Interviewer: The target is a DUF86 domain-containing protein from Gammaproteobacteria: MDRFGDNYQESILEHVKQCLEELEELQAISTSRTWTRLEYRAAERLLHILIEAAIGYAKQRVKKTAVAIPSDAYQAFEKLVDLNILNAQELVTWKKIIGLRNVLVHDYLNLNRELIKSIIDKQDYKVIADFFAKA

The starting nanobody, numbered sequentially like the target, is: QVQLQESGGGLVQPGGSLRLSCAASGFIDLILSMRWYRQAPGEEREFVAFILDLFDITNYADSVKGRFTISRDNGKNTLYLQMNSLKPEDTAVYFCVAKDVGGGDSWGQGTQVTVSS

Co-folded model of the target and the binder:
Amino acid sequence: MDRFGDNYQESILEHVKQCLEELEELQAISTSRTWTRLEYRAAERLLHILIEAAIGYAKQRVKKTAVAIPSDAYQAFEKLVDLNILNAQELVTWKKIIGLRNVLVHDYLNLNRELIKSIIDKQDYKVIADFFAKA
Amino acid sequence: QVQLQESGGGLVQPGGSLRLSCAASGFIDLILSMRWYRQAPGEEREFVAFILDLFDITNYADSVKGRFTISRDNGKNTLYLQMNSLKPEDTAVYFCVAKDVGGGDSWGQGTQVTVSS
């Protein structure tokens, strides 16, 4: 009940910390050599995990302050705008981040590899990490 | 619902240049990525260039790297393909494609590019 809610939030934040450390390791590798096939798969998985963690964290924030529990990722972030935690431009960004998760799951591998490498090399994923600082 | 309208195709000599445009309208804030594909007669559609709207990350087919540049005009929601050093093998119908955040694809009608002396 309430015990699971508190442990869930703490578990998310610890998972995110480990995820970010591993993404930094992959970026460091990328500066010295091309990633192996397994390293590309790890990078894709870590980005997916980071996005899922942000969605779960958003749902947790809304659950604590709203009567209705968000049913999907888009609704969760829309509610955060209603709560003045996000603004309208940030909502557009988050809709695109959620869309990226969908592409990572279902799209052709070669485009995803170049996309993933660029996101990690440029540390674009930090826009996702900053969300957890808004706690 | 994104609508796409291509323009800029035509006939050009080998070594010449063309700039293709793809105007996007409708729910353009929900565009996740945009791409150019091409199809020569009797062949399958071929990926040409890709841009991720979120971070402006680009990628190109090996056959066009260094010669083609994909870009956007954020103010007008227009996708461009600058094609330089054109070769006869670049002759094809070029299609603009937008993928929305829900995973749906919208296709333009295509524009003919012909590279011939």
């Amino acid at each position: 009940m309430d015990r699971f809610g508190d442990n869930y939030q703490e578990s998310i934040l610890e998972h995110v910390k480990q995820c970010l450390e591993e993404l930094e390791e992959l970026q460091a590798i990328s500066t010295s050599r091309t990633w192996t096939r397994l390293e590309y798969r790890a990078a894709e998985r870590l980005l997916h995990i980071l996005i899922e963690a942000a969605i779960g964290y958003a749902k947790q924030r809304v659950k604590k302050t709203a009567v209705a529990i968000p049913s999907d990722a888009y609704q969760a972030f829309e509610k955060l705008v209603d709560l003045n935690i996000l603004n309208a431009q940030e909502l557009v960004t988050w809709k695109k981040i959620i869309g990226l998760r969908n592409v990572l799951v279902h799209d052709y591998l070669n485009l995803n590899r170049e996309l993933i490498k660029s996101i990690i090399d440029k540390q674009d994923y930090k826009v996702i990490a900053d969300f957890f600082a808004k706690a | 619902q994104v609508q796409l309208q291509e323009s800029g195709g035509g006939l050009v000599q080998p070594g010449g240049s063309l700039r293709l445009s793809c105007a996007a309208s409708g729910f353009i804030d929900l565009i996740l990525s945009m791409r150019w594909y091409r199809q020569a007669p009797g062949e399958e559609r071929e990926f040409v260039a890709f841009i991720l709207d979120l971070f402006d990350i680009t990628n190109y087919a090996d056959s066009v790297k260094g010669r083609f540049t994909i870009s956007r005009d954020n103010g007008k929601n227009t996708l461009y393909l600058q094609m330089n050093s054109l070769k006869p093998e670049d002759t094809a119908v070029y299609f603009c494609v937008a993928k929305d955040v829900g995973g749906g694809d919208s296709w333009g009608q295509g524009t003919q590019v012909t590279v011939s002396s």

Designer: All structures and binding outcomes here are computed predictions, not measurements.

Interviewer: The binder replacements p.Leu54Phe and p.Phe55Arg: keep or toss?

Designer: Toss; predicted binding worsens greatly. In the starting CDR2 loop, Leu54 rests on target Lys96 and Ile97, and Phe55 on target Ile119, Asp124 and Val127. The mutant cannot be placed reliably. Arginine may suit that partly greasy patch poorly, but the replacements are not separated here.

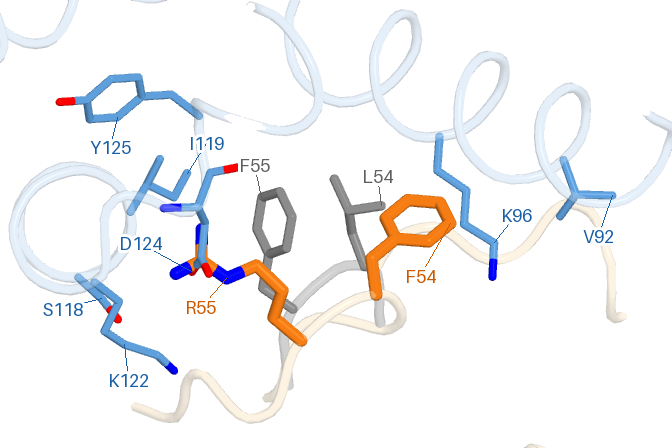
Replacements p.Leu54Phe and p.Phe55Arg near target Lys96, Ile119 and Asp124, with old side chains gray, new ones orange and target residues blue. Here and below, any dashes link polar atoms that lie close in one sampled model; the description keeps to bonds found in a majority of the models.

Interviewer: How does p.Lys99Asn alter the interaction?

Designer: The modelled interaction is diminished. Lys99 in CDR3 only grazes target Val103 and Asp107, whereas asparagine hydrogen-bonds to target Asn102. The binder shifts, however, and its Leu32 and Phe47 lose their hold on target Leu100 and Leu111, which may outweigh the gains.

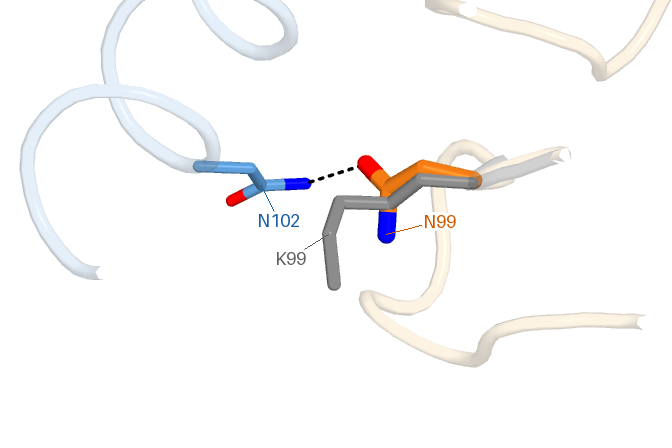
Replacement p.Lys99Asn beside target Asn102.

Interviewer: Will the target be bound less tightly after p.Phe55Leu and p.Val101Ile?

Designer: Yes, far less tightly, by prediction. Val101 in CDR3 normally lies against target Lys95 and Lys96, with a backbone hydrogen bond to target Tyr74. Both replacements stay hydrophobic, yet no convincing complex forms, suggesting that shape matters at one or both positions.

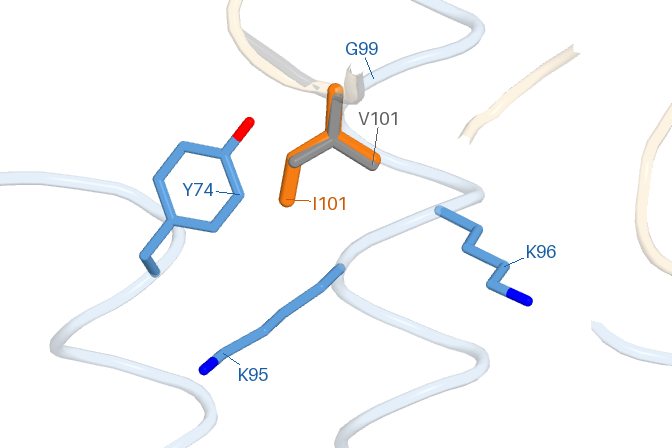
Replacement p.Val101Ile near target Tyr74, Lys95 and Lys96.

Interviewer: Does p.Leu32Val give the target a stronger partner than the running best?

Designer: No, a weaker one is predicted. Leu32 in CDR1 touches target Lys96, Gly99 and Leu100; the shorter valine meets target Lys95 and Gly99. Binder Arg35 gains a salt bridge to target Asp107, but binder Phe47 leaves target Leu111, apparently a poor exchange overall.

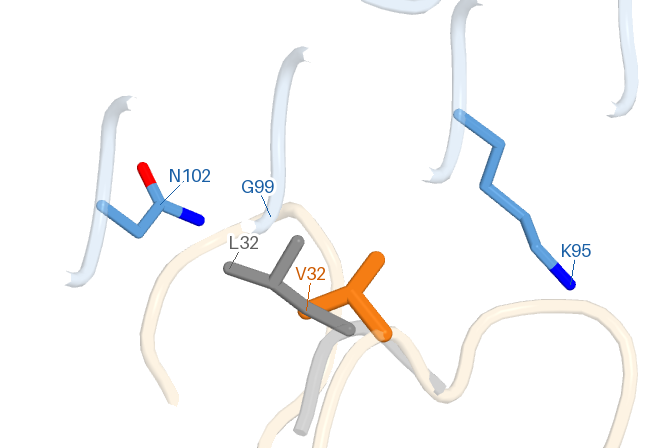
Replacement p.Leu32Val near target Lys95 and Gly99.

Interviewer: Keep or toss p.Arg35Trp with p.Phe55Arg?

Designer: Toss; computed binding is much worse. Arg35 in CDR1 only brushes target Tyr108, so Phe55 has more packing to lose. With no trustworthy placement for the mutant, neither can be singled out. The starting design remains the running best.

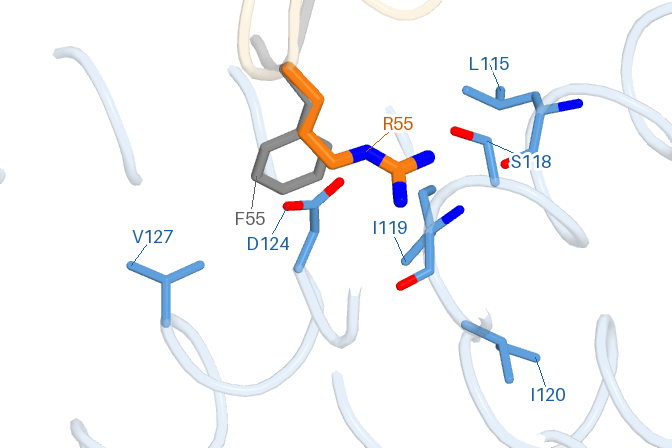
Replacement p.Phe55Arg near target Ile119, Asp124 and Val127.

Interviewer: What does p.Gly102His do to the interaction?

Designer: The predicted interaction is enhanced. Gly102 in CDR3 hardly reaches target Tyr74, while histidine supplies a ring that sits against it, plausibly explaining the gain. This mutant becomes the running best.

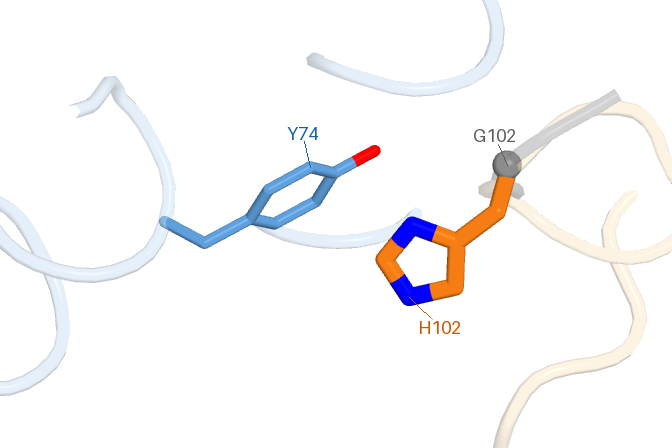
Replacement p.Gly102His beside target Tyr74.

Interviewer: Is the target held less tightly after p.Ile31Leu and p.Phe55Thr?

Designer: Yes, much less tightly in the prediction, which finds no dependable arrangement. Ile31 in CDR1 merely skims target Lys96. Small, polar threonine probably cannot cover target Ile119 and Val127 as phenylalanine does, though either replacement could contribute.

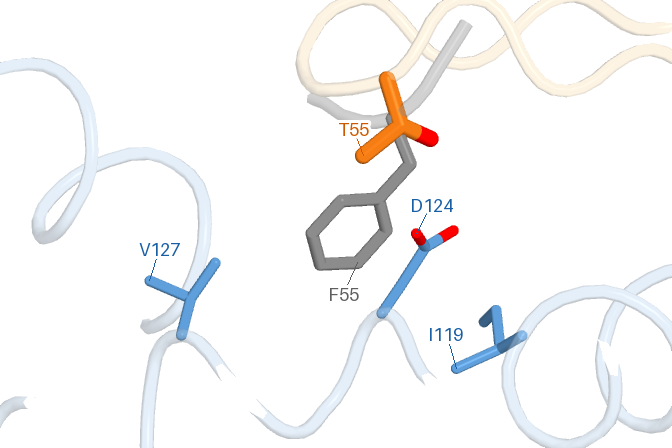
Replacement p.Phe55Thr near target Ile119, Asp124 and Val127.

Interviewer: Do p.Val101Gln and p.His102Met make a stronger partner?

Designer: No, a far weaker one is expected. The pair removes the compact valine beside target Lys95 and Lys96 and the ring against target Tyr74. Either loss could matter, and the new contacts are too uncertain to read.

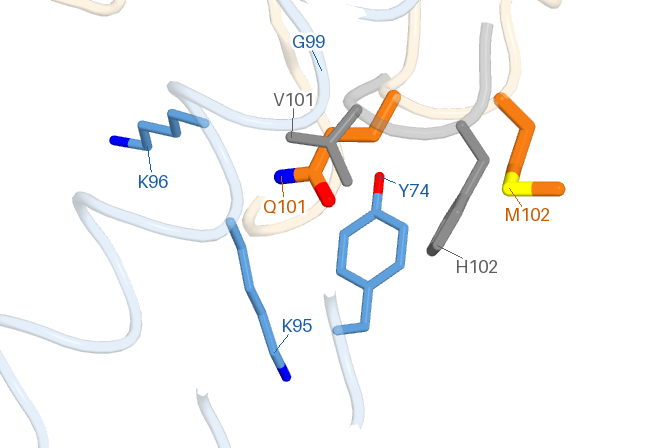
Replacements p.Val101Gln and p.His102Met near target Tyr74, Lys95 and Lys96.

Interviewer: And p.Phe55Arg alone: keep or toss?

Designer: Toss; predicted binding falls sharply. This replacement alone leaves the binder without a credible fit. Arginine could in principle pair with target Asp124, but neighbouring Ile119 and Val127 appear to prefer a nonpolar ring.

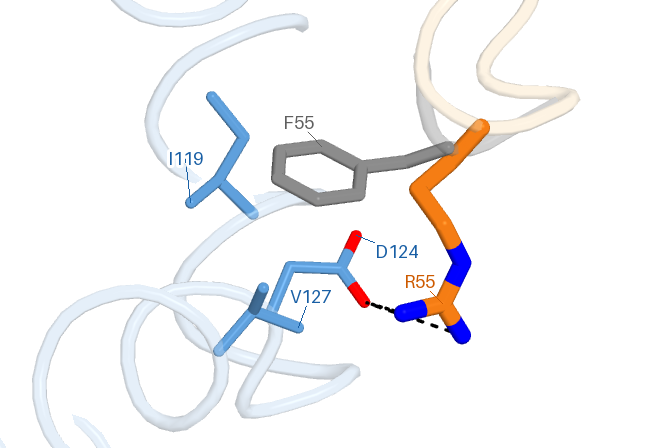
Replacement p.Phe55Arg beside target Ile119, Asp124 and Val127.

Interviewer: How do p.Leu32Val and p.Arg35Trp together alter the interaction?

Designer: The computed interaction is greatly enhanced, and both enter the running best. Binder Arg35 has no stable contact, whereas tryptophan lays its broad ring on target Val103 and Asp107. Valine again trades target Lys96 and Leu100 for Lys95.

The binder shifts: its Asp29 gains a backbone hydrogen bond to target Lys95, its Leu30 meets target Tyr74, and its Phe47 meets target Asn110. Meanwhile its Asp53 loses a salt bridge to target Lys96, and its Phe55 leaves target Ile119 and Val127. Valine alone is unfavorable in the starting design, so tryptophan may drive the gain, but the combination could be necessary.

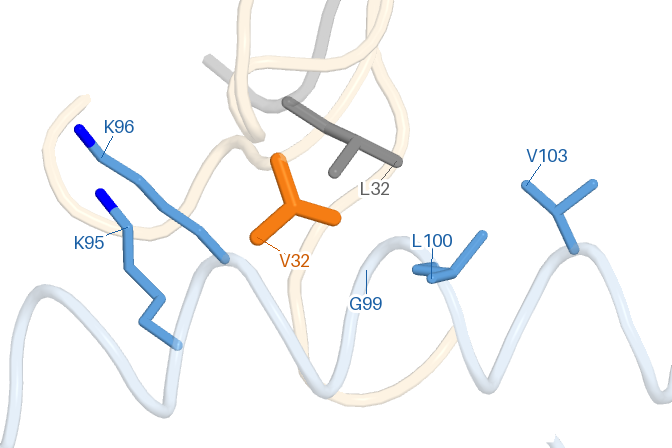
Replacement p.Leu32Val near target Lys95, Lys96, Gly99 and Leu100.

Interviewer: Will binding be looser after p.Lys99Arg and p.His102Ile?

Designer: Yes, far looser, as modelled. Binder Lys99 now forms a salt bridge with target Asp107, which arginine preserves. Isoleucine loses histidine's hydrogen bond to target Asp72 and its packing against target Tyr74. That seems the likelier cause, although it is not isolated.

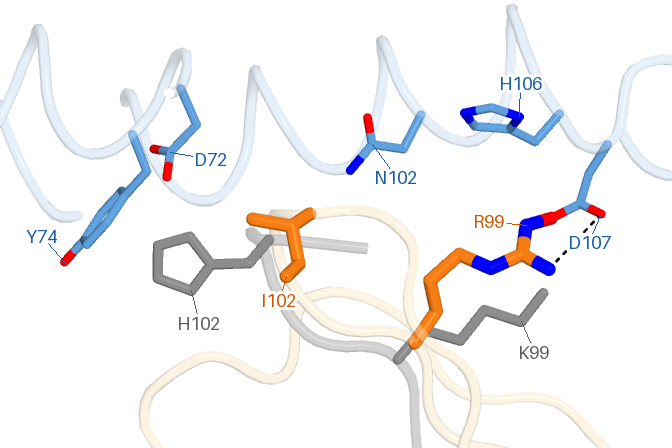
Replacements p.Lys99Arg and p.His102Ile near target Asp72, Tyr74 and Asp107.

Interviewer: Does p.Leu54Trp offer the target a stronger partner?

Designer: No, about an equivalent one by prediction, so leucine stays. Tryptophan retains leucine's contacts with target Lys96, Ile97 and Leu100 and extends to target Ile119 and Asp124. The contacts do not explain why the extra reach brings no benefit.

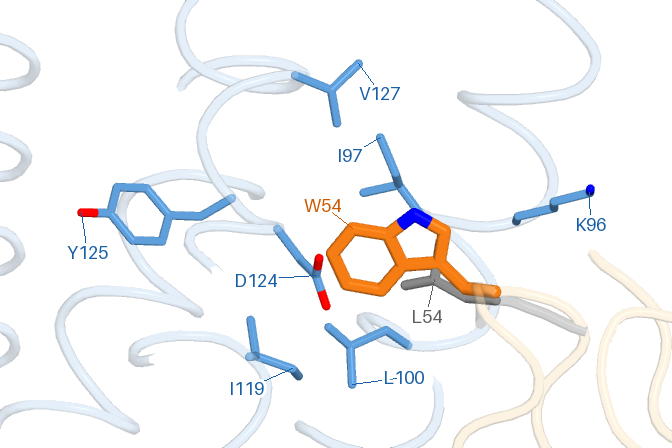
Replacement p.Leu54Trp among target Lys96, Ile97, Leu100, Ile119 and Asp124.

Interviewer: Keep or toss p.Asp53Pro with p.Leu54Ile?

Designer: Either; expected binding is about the same, and the running best stands. Proline touches target Lys96 as aspartate does. Isoleucine keeps target Lys96 and Ile97 but loses Leu100. Binder Phe55 picks up that leucine, and gains and losses elsewhere seem to balance.

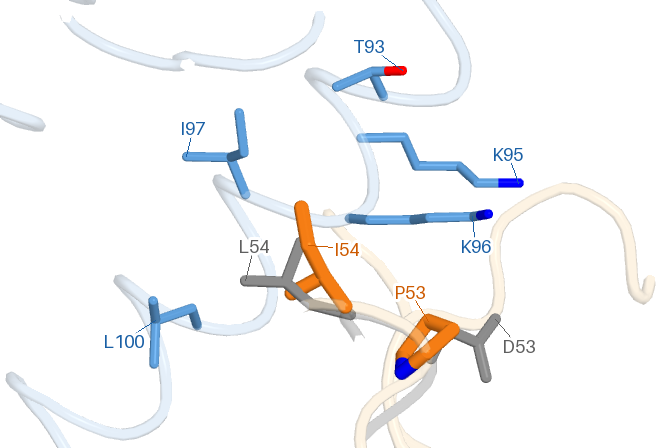
Replacements p.Asp53Pro and p.Leu54Ile near target Lys96, Ile97 and Leu100.

Interviewer: State how p.Leu54Glu alters the interaction.

Designer: The predicted interaction is greatly diminished. Glutamate keeps target Lys96 but loses Ile97 and Leu100, and the binder shifts, pulling its Trp35 off target Asp107. A charge probably suits this hydrophobic spot poorly, even beside a lysine.

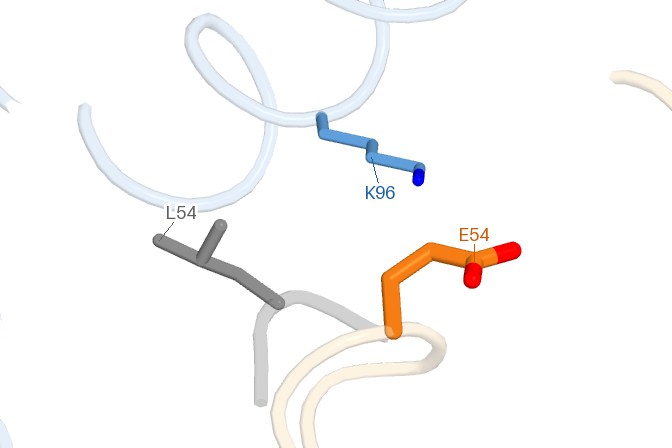
Replacement p.Leu54Glu beside target Lys96.

Interviewer: Will the target be bound less tightly after p.Ile57Tyr?

Designer: No, more tightly, according to the prediction, so it is carried forward. Ile57 in CDR2 lies against target Leu115 and Ile119. Tyrosine keeps both, reaches target Ser118 and hydrogen-bonds to target Asp124. A hydroxyl-tipped ring seems suited to this hydrophobic patch with a polar edge.

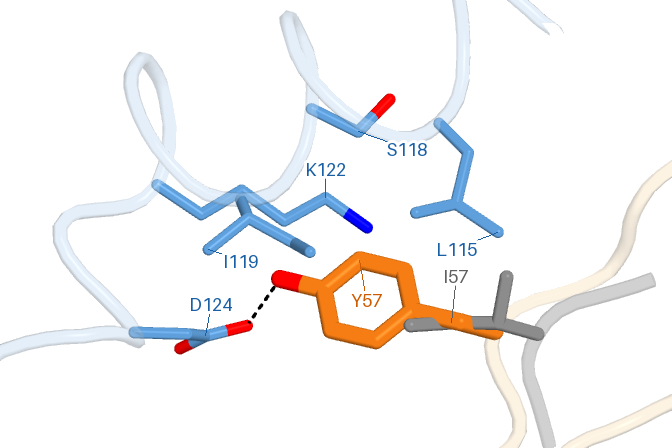
Replacement p.Ile57Tyr near target Leu115, Ser118, Ile119 and Asp124.

Interviewer: Which design is best overall?

Designer: The one combining p.Leu32Val, p.Arg35Trp, p.Ile57Tyr and p.Gly102His, predicted to bind far better than the start: QVQLQESGGGLVQPGGSLRLSCAASGFIDLIVSMWWYRQAPGEEREFVAFILDLFDYTNYADSVKGRFTISRDNGKNTLYLQMNSLKPEDTAVYFCVAKDVHGGDSWGQGTQVTVSS

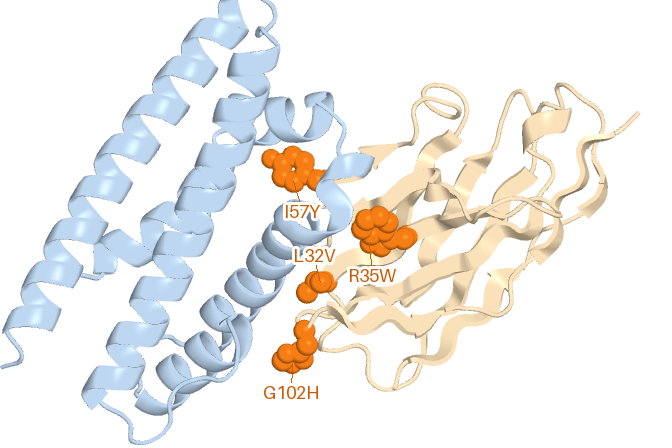
The whole final complex, with the target pale blue, the binder pale orange and side chains that differ from the start as orange spheres.

Interviewer: What does this target want from a binder?

Designer: The predictions favor rings in all three binder loops. In CDR1, Trp35, accompanied by Val32, covers target Val103 and Asp107. In CDR2, Phe55 sits against target Asp124 and Val127 in the final complex, while Tyr57 combines hydrophobic packing with a hydrogen bond. In CDR3, His102 engages target Asp72 and Tyr74, alongside compact Val101 and the salt bridge from Lys99 to target Asp107.

Binder position 54 appears to need a hydrophobic side chain, with some freedom in size. The predictions disfavor glutamate there, arginine at 55 and asparagine at 99. Paired replacements also suggest caution about giving up the rings at 55 and 102 or enlarging Val101.